The target is the HPr-rel-A system PqqD family peptide chaperone from Azohydromonas.

Target sequence: MHTRYAVPAGTLHWRRWDEEMAVYDTASGNTHLLSPAAAEVLLALLDSPEPQDAAALARQLLPGEDGAPPLDDDVRALRAVLQGLAKLDLVNEVPPSAP

Starting binder sequence: MYKFKKIQFEASSEKSAERKIEKLKNKGAKKAKNKEGREGYRLELPGKIIGPIIVIIKKKEDNGKWSLLIEPENLEIDLDKLFDLVRELKNLFD

Backbone model:
């Protein structure tokens, strides 16, 4: 089981310019300017009804050709983006369920 | 009701952060202290942004990276004005 990530409902406000995104977090009062990669990941989580792990997000955002699974390097890069968003307190880590 | 604290821009190095400060100085920013006595650079931003800002260079202790912390002096700005400020700062620092 891998760490999943979610955005708490109603906590973030954002605006995009080109591919970058500014995000205001109501809980902290802080604002961050996100890279295009971080913006795409955050938007995917905002649209998701359930917490997502890095592999699930990579299948959505970085699929291989002809429906192939995403490359392992792409999953690792996406996981690093998720970890960065969590360090900014923009996403919550959801621990795996215990059996 | 929104609480505005700070806007954070990451910098890849101390030199990169100092280059962004030089761009503020070229726009007329002057040394000033924030309410907590930390030294920074105060810039008036005319036009669509309400009130001046103070920009402070800080090294983050948990990861060693550098950042610019931008503290708006006007606490009554709304989200549209906040995002206008962020866009103007992004354009200035690019």
């Amino acid at each position: 089981m891998h760490t999943r990530y979610a955005v708490p409902a109603g906590t973030l406000h954002w605006r995009r310019w080109d591919e970058e995104m500014a995000v205001y977090d109501t809980a902290s009062g802080n604002t961050h300017l996100l890279s295009p990669a971080a913006a795409e990941v955050l938007l995917a989580l905002l649209d998701s009804p359930e917490p997502q792990d890095a592999a699930a997000l990579a299948r959505q955002l970085l699929p291989g050709e002809d429906g192939a699974p995403p490359l392992d390097d792409d999953v690792r890069a996406l996981r690093a983006v998720l970890q960065g968003l969590a360090k900014l307190d923009l996403v919550n880590e959801v621990p795996p369920s215990a059996p | 009701m929104y609480k505005f604290k700070k806007i954070q821009f990451e910098a890849s190095s101390e030199k990169s952060a100092e280059r962004k400060i030089e761009k503020l100085k070229n726009k007329g920013a002057k040394k000033a202290k924030n309410k907590e006595g930390r030294e920074g650079y105060r810039l008036e931003l005319p036009g669509k942004i309400i009130g001046p800002i103070i920009v402070i260079i800080k090294k983050k202790e948990d990861n060693g990276k550098w950042s610019l912390l931008i503290e708006p002096e006007n606490l009554e700005i709304d989200l549209d004005k906040l995002f206008d400020l962020v866009r103007e700062l992004k354009n200035l620092f690019d």

All structures and outcomes here are computed predictions, not laboratory measurements.

In the starting binder, the first template, Ile7 rests against target Thr31 and Gln8 forms a backbone hydrogen bond with it. Does I7N+Q8T, in the first strand, favour or disfavour binding?

Result: It is predicted to disfavour binding strongly, so the template stays. The variant cannot be reliably placed on the target. Losing a hydrophobic side chain may unsettle the strand, but the two mutations are not separated here.

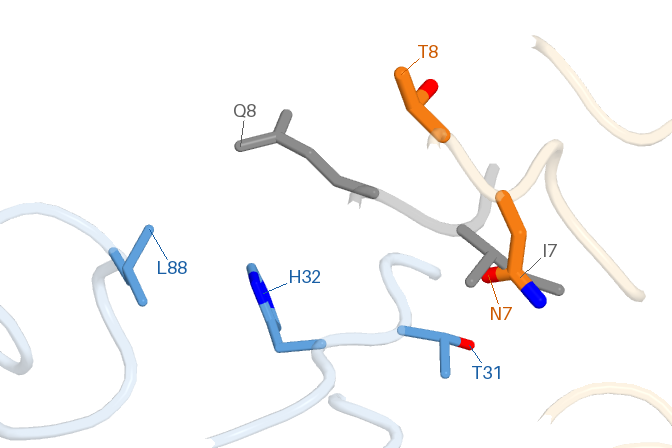
I7N+Q8T near target Thr31, His32 and Leu88, with old side chains gray, new ones orange and target residues blue. These views use one predicted model apiece and draw its polar contacts as dashes; some don't hold up in repeat predictions, and the text doesn't count them.

Phe4, in the binder's opening loop, touches target Tyr24. Does the F4Y variant bind more tightly than the template?

Result: No, predicted binding is essentially unchanged, and Phe4 stays. Tyrosine keeps the contact, and its hydroxyl apparently adds little.

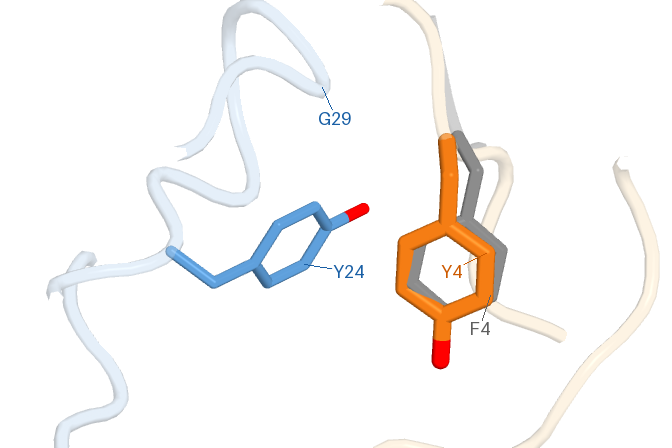
F4Y beside target Tyr24 and Gly29.

Binder Lys6 lies against target Asn30, and both it and Gln8 pair with the backbone of target Thr31. What is the expected effect of K6M+Q8R?

Result: It is expected to enhance binding, and becomes the template. Met6 keeps lysine's contacts, while Arg8 adds a backbone hydrogen bond to target Leu33 and packing against His32. Binder Lys5 also settles against target Gly29. Longer strand pairing may explain the gain, though neither mutation is tested alone.

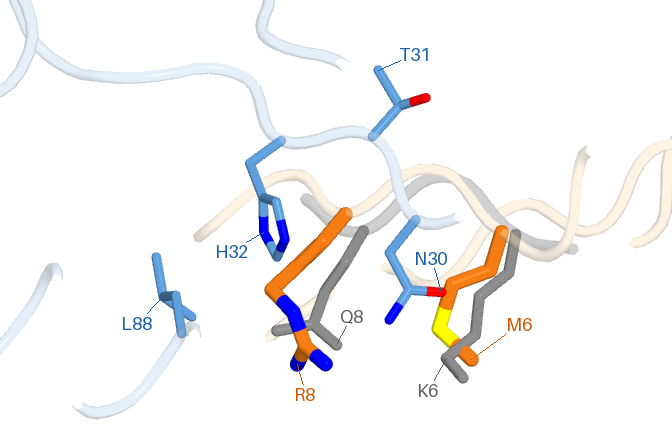
K6M+Q8R with target Asn30, Thr31, His32 and Leu88.

The backbone of binder Lys3 hydrogen-bonds to target Tyr24, while binder Met6 touches target Asn30 and pairs with Thr31. With K3M+M6N, is binding predicted to drop?

Result: No, it is predicted to stay level, and the template stands. Both backbone bonds survive. The packing on target Asn30 goes, suggesting that it matters little.

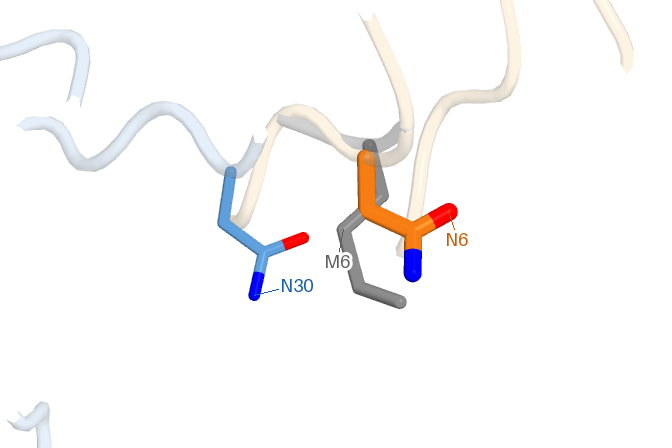
M6N beside target Asn30.

Binder Arg8 pairs with target Thr31 and Leu33 and leans on His32, while binder Phe9 covers target Leu33. Is R8E+F9A a neutral change?

Result: No, it is predicted to be very detrimental and is set aside. Glu8 keeps the backbone bonds but leaves target His32, and Ala9 makes no lasting contact. Strand pairing seems to need side-chain packing too, though either mutation could dominate the loss.

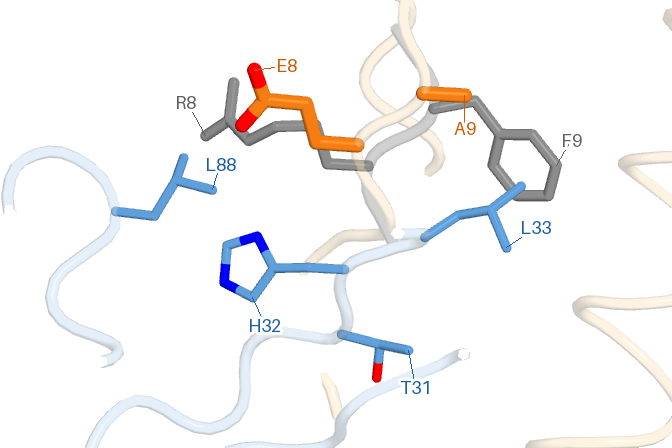
R8E+F9A with target Thr31, His32, Leu33 and Leu88.

Binder Lys3 bonds through its backbone to target Tyr24, and binder Phe9 meets target Leu33. Does K3M+F9L favour or disfavour binding?

Result: It is predicted to do neither, so the template stays. Both contacts persist, suggesting that a sizeable hydrophobic side chain can serve at position 9 without being aromatic.

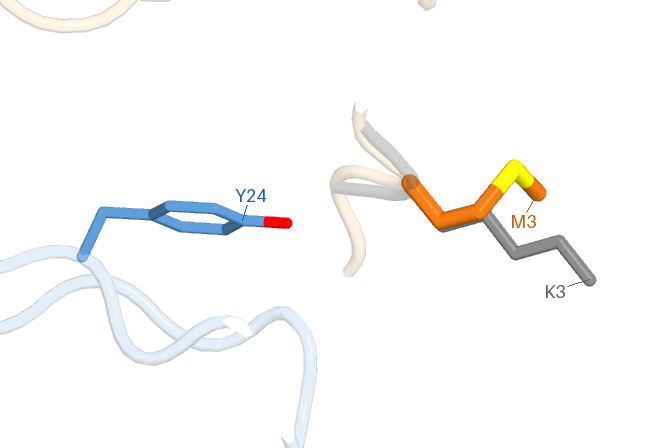
K3M beside target Tyr24.

Ile7, in the binder's first strand, sits against target Thr31. Does the I7V variant bind more tightly than the template?

Result: No, predicted binding is weaker, and Ile7 stays. Valine still touches Thr31, but binder Arg8 loses its bond to target Leu33, and binder Phe83 leaves target Trp17. Removing one methyl group may shift how the strand sits.

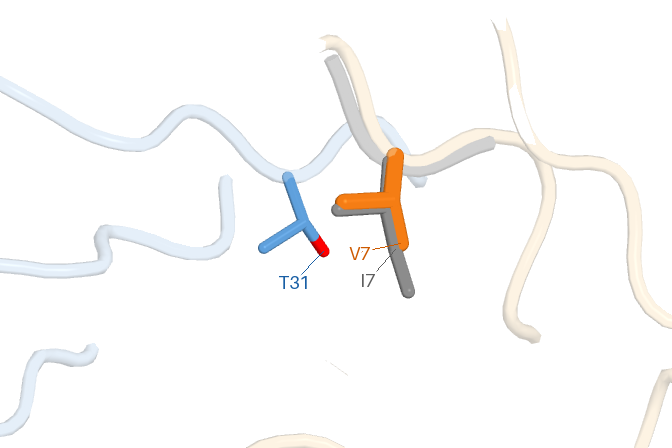
I7V beside target Thr31.

Lys90, in the binder's second helix, forms a salt bridge with target Glu20 and packs against it and Leu33. Binder Lys3 bonds to target Tyr24. What effect is expected from K3S+K90N?

Result: It is expected to have essentially no effect and is not kept. Ser3 retains the backbone bond, while Asn90 hydrogen-bonds to target Glu20 and still touches Leu33, perhaps compensating for the salt bridge. Binder Phe83 loses target Trp17 at no evident cost.

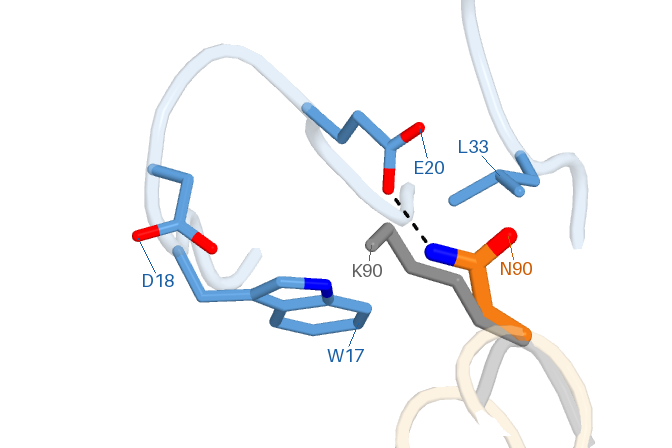
K90N among target Trp17, Asp18, Glu20 and Leu33.

In the binder's opening loop, Tyr2 contacts target His13, Tyr24 and Thr26, and Phe4 shares the contact with Tyr24. With Y2S+F4S, is binding predicted to drop?

Result: Yes, it is predicted to drop, and the template stands. Ser2 has no stable partner, and Ser4 only grazes target Ser28, Gly29 and Asn30. Binder Lys3 and Lys5 lose their backbone bonds to the target, so at least one ring probably anchors the loop.

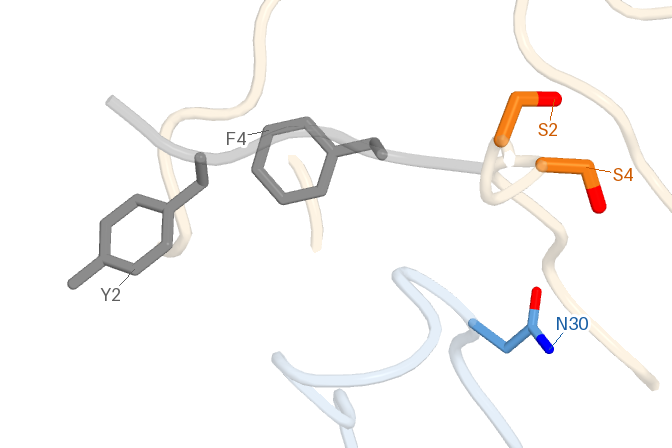
Y2S+F4S near target Asn30, with the old binder laid onto the new pose.

Phe83, in the binder's second helix, nestles among target His13, Trp14, Arg15, Trp17, Ala22 and Tyr24. Is F83H neutral for binding?

Result: No, it is predicted to be highly detrimental, and Phe83 stays. Histidine hydrogen-bonds to target Arg15 but packs only against Trp14 and Arg15, while binder Leu82 gains target Thr31. This largely aromatic patch probably needs the bigger, less polar ring.

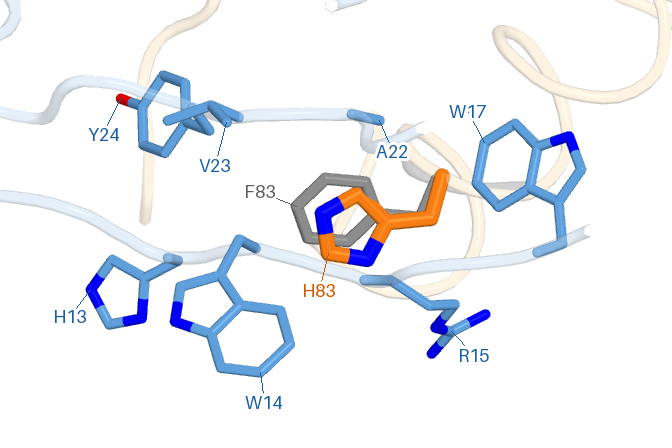
F83H among target His13, Trp14, Arg15, Trp17, Ala22 and Tyr24.

Binder Lys5 touches target Gly29 and pairs with its backbone, while binder Ile7 meets target Thr31. Does K5N+I7T favour or disfavour binding?

Result: It strongly disfavours predicted binding and is dropped. Those contacts remain and Asn5 adds a hydrogen bond to target Asn30, while binder Phe83 leaves target Trp17. The contacts do not explain so large a loss; polarity at position 7 might.

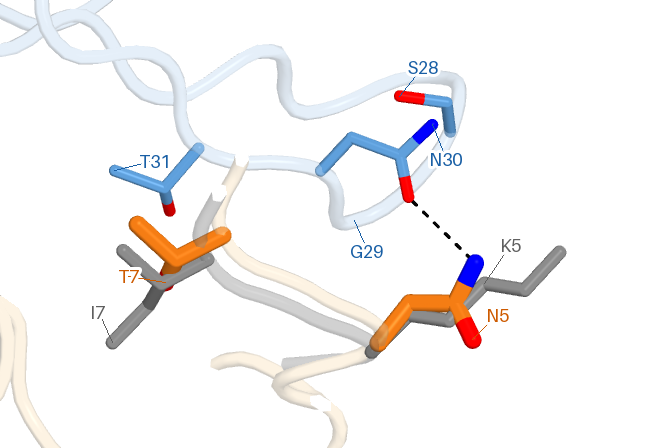
K5N+I7T with target Ser28, Gly29, Asn30 and Thr31.

I7N alone replaces the binder isoleucine resting on target Thr31. Does this variant bind more tightly than the template?

Result: No, modelled binding is far weaker, and Ile7 stays. No dependable bound arrangement emerges. This mutation is enough on its own, supporting the idea that position 7 needs hydrophobic bulk.

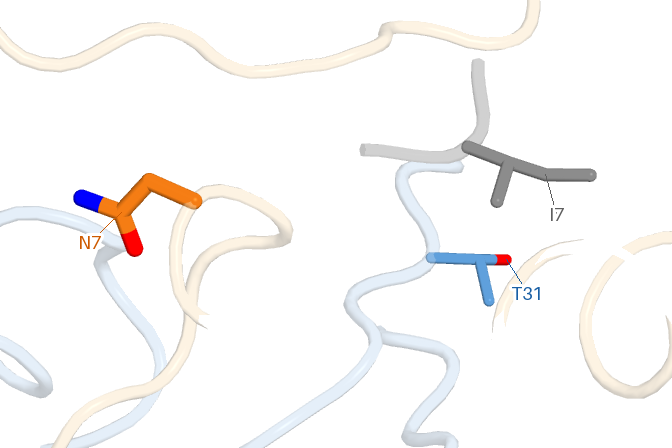
I7N beside target Thr31, with the variant laid onto the earlier design's pose.

Binder Arg8 contacts target Thr31, His32 and Leu33, while Lys60, in the binder's fourth strand, just brushes target Leu88. What is the expected effect of R8W+K60L?

Result: It is expected to diminish binding and is not kept. Trp8 lies against target Asn30 and His32 and pairs with Thr31, but no longer with Leu33. Leu60 makes no steady contact, and target Trp17 meets binder Lys90 instead of Phe83. The bulky indole may fit poorly, but K60L could also contribute.

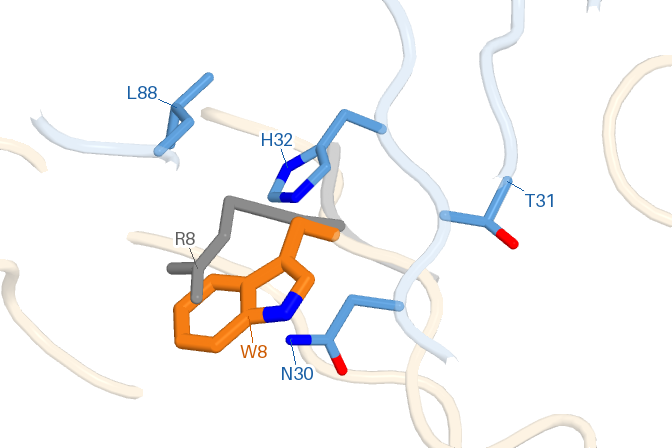
R8W with target Asn30, Thr31, His32 and Leu88.

Binder Lys5 pairs with target Gly29, and binder Arg8 with target Thr31 and Leu33 while touching His32. With K5S+R8I, is binding predicted to drop?

Result: No, it is predicted to hold level, and the template stays. Ser5 adds a hydrogen bond to target Asn30. Ile8 makes the same contacts as tryptophan did, so losing the Leu33 bond need not be costly. Target Thr31 now touches binder Leu82 instead of Ile7, hinting that Ile7 matters for more than that contact.

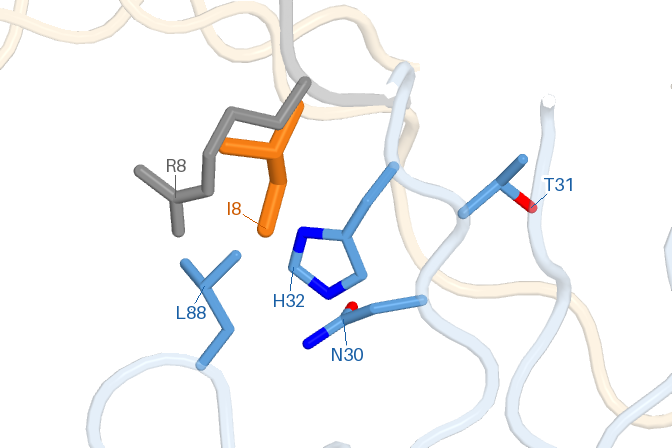
R8I with target Asn30, Thr31, His32 and Leu88.

The ring of binder Phe4 leans on target Tyr24. Is F4V a neutral change?

Result: No, it is predicted to be beneficial, and becomes the template. Val4 only skims target Gly29 and Thr31, and binder Phe83 leaves target Trp17. The contacts do not explain the gain; a smaller side chain may let the loop settle more easily.

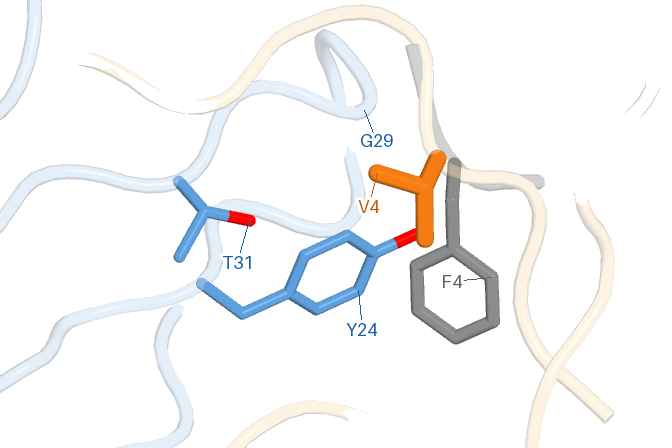
F4V near target Tyr24, Gly29 and Thr31.

Binder Lys5 pairs with target Gly29, and Arg87, in the binder's second helix, lies against target Trp17. Does K5E+R87L favour or disfavour binding?

Result: Neither is predicted, so the template stands. Glu5 and Leu87 preserve those contacts, which apparently do not require positive charge.

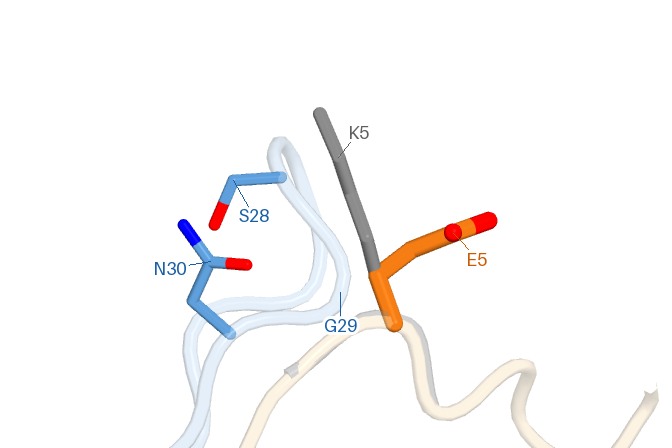
K5E near target Ser28, Gly29 and Asn30.

K5R keeps the charge of the binder lysine that lies against target Gly29. Does this variant bind more tightly than the template?

Result: No, computed binding is about the same, and Lys5 stays. Arg5 holds on to target Gly29 and adds a hydrogen bond to Asn30 without evident benefit. This position seems to work mainly through its backbone.

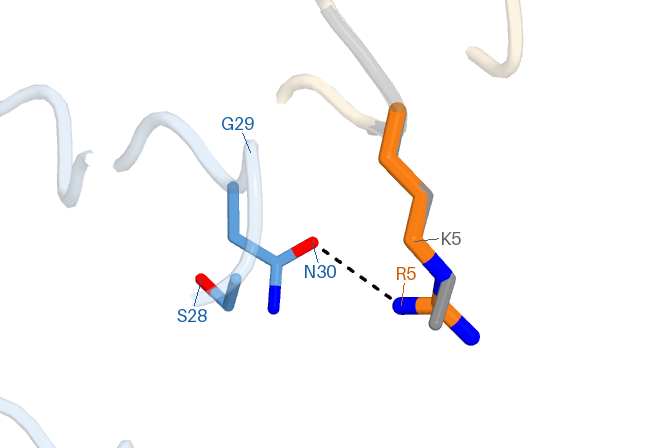
K5R near target Ser28, Gly29 and Asn30.

Asp62, in a binder loop, forms a salt bridge with target Lys87. What effect is expected from D62Y?

Result: No appreciable effect is expected, and Asp62 stays. Tyrosine rests against target Gly84 and Lys87, and this packing may offset the lost charge pair.

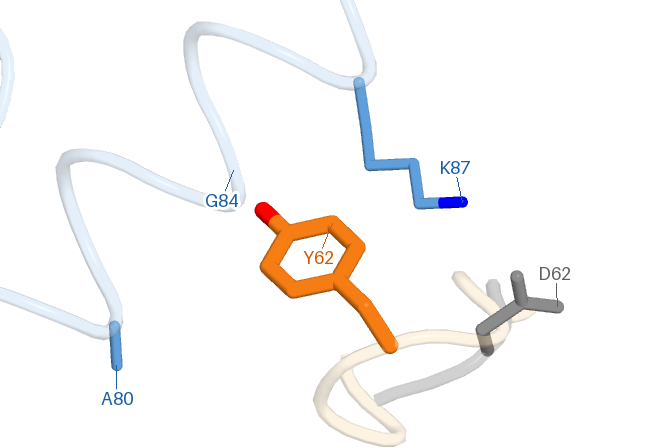
D62Y near target Ala80, Gly84 and Lys87.

The best design carries K6M+Q8R+F4V and is predicted to bind far better than the start: MYKVKMIRFEASSEKSAERKIEKLKNKGAKKAKNKEGREGYRLELPGKIIGPIIVIIKKKEDNGKWSLLIEPENLEIDLDKLFDLVRELKNLFD

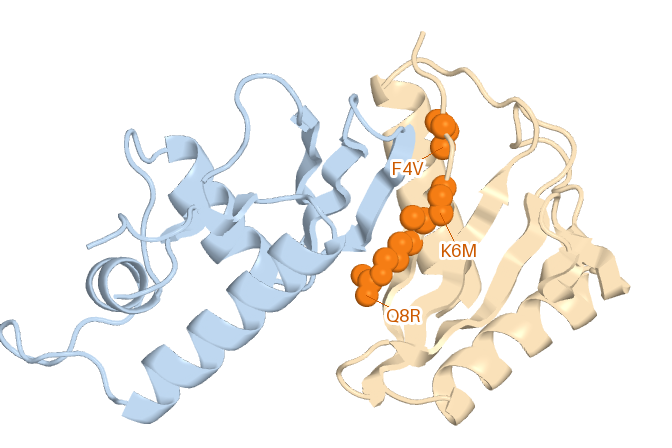
The final complex, with the target pale blue, the binder pale orange and side chains that differ from the start as orange spheres.

The predictions favour a binder whose residues 5 to 8 pair their backbone with target Gly29 to Leu33, supported by well-fitting side chains. Isoleucine is preferred at 7, where valine falls short and every polar variant fares far worse. Position 9 suits phenylalanine or leucine against target Leu33. Arginine at 8, reaching target His32, belongs to the favoured pair with Met6, whereas R8E+F9A and R8W+K60L are combinations to avoid.

They also favour phenylalanine over histidine at binder position 83, facing the target patch around Trp14, Ala22 and Tyr24. The binder's opening loop does best with Tyr2 retained and a compact valine at 4, and suffers when both positions become serine. Binder positions 3, 5, 6, 62, 87 and 90 appear more forgiving. Above all, the predictions argue against giving up hydrophobic bulk at 7 or 83, even in exchange for a new hydrogen bond.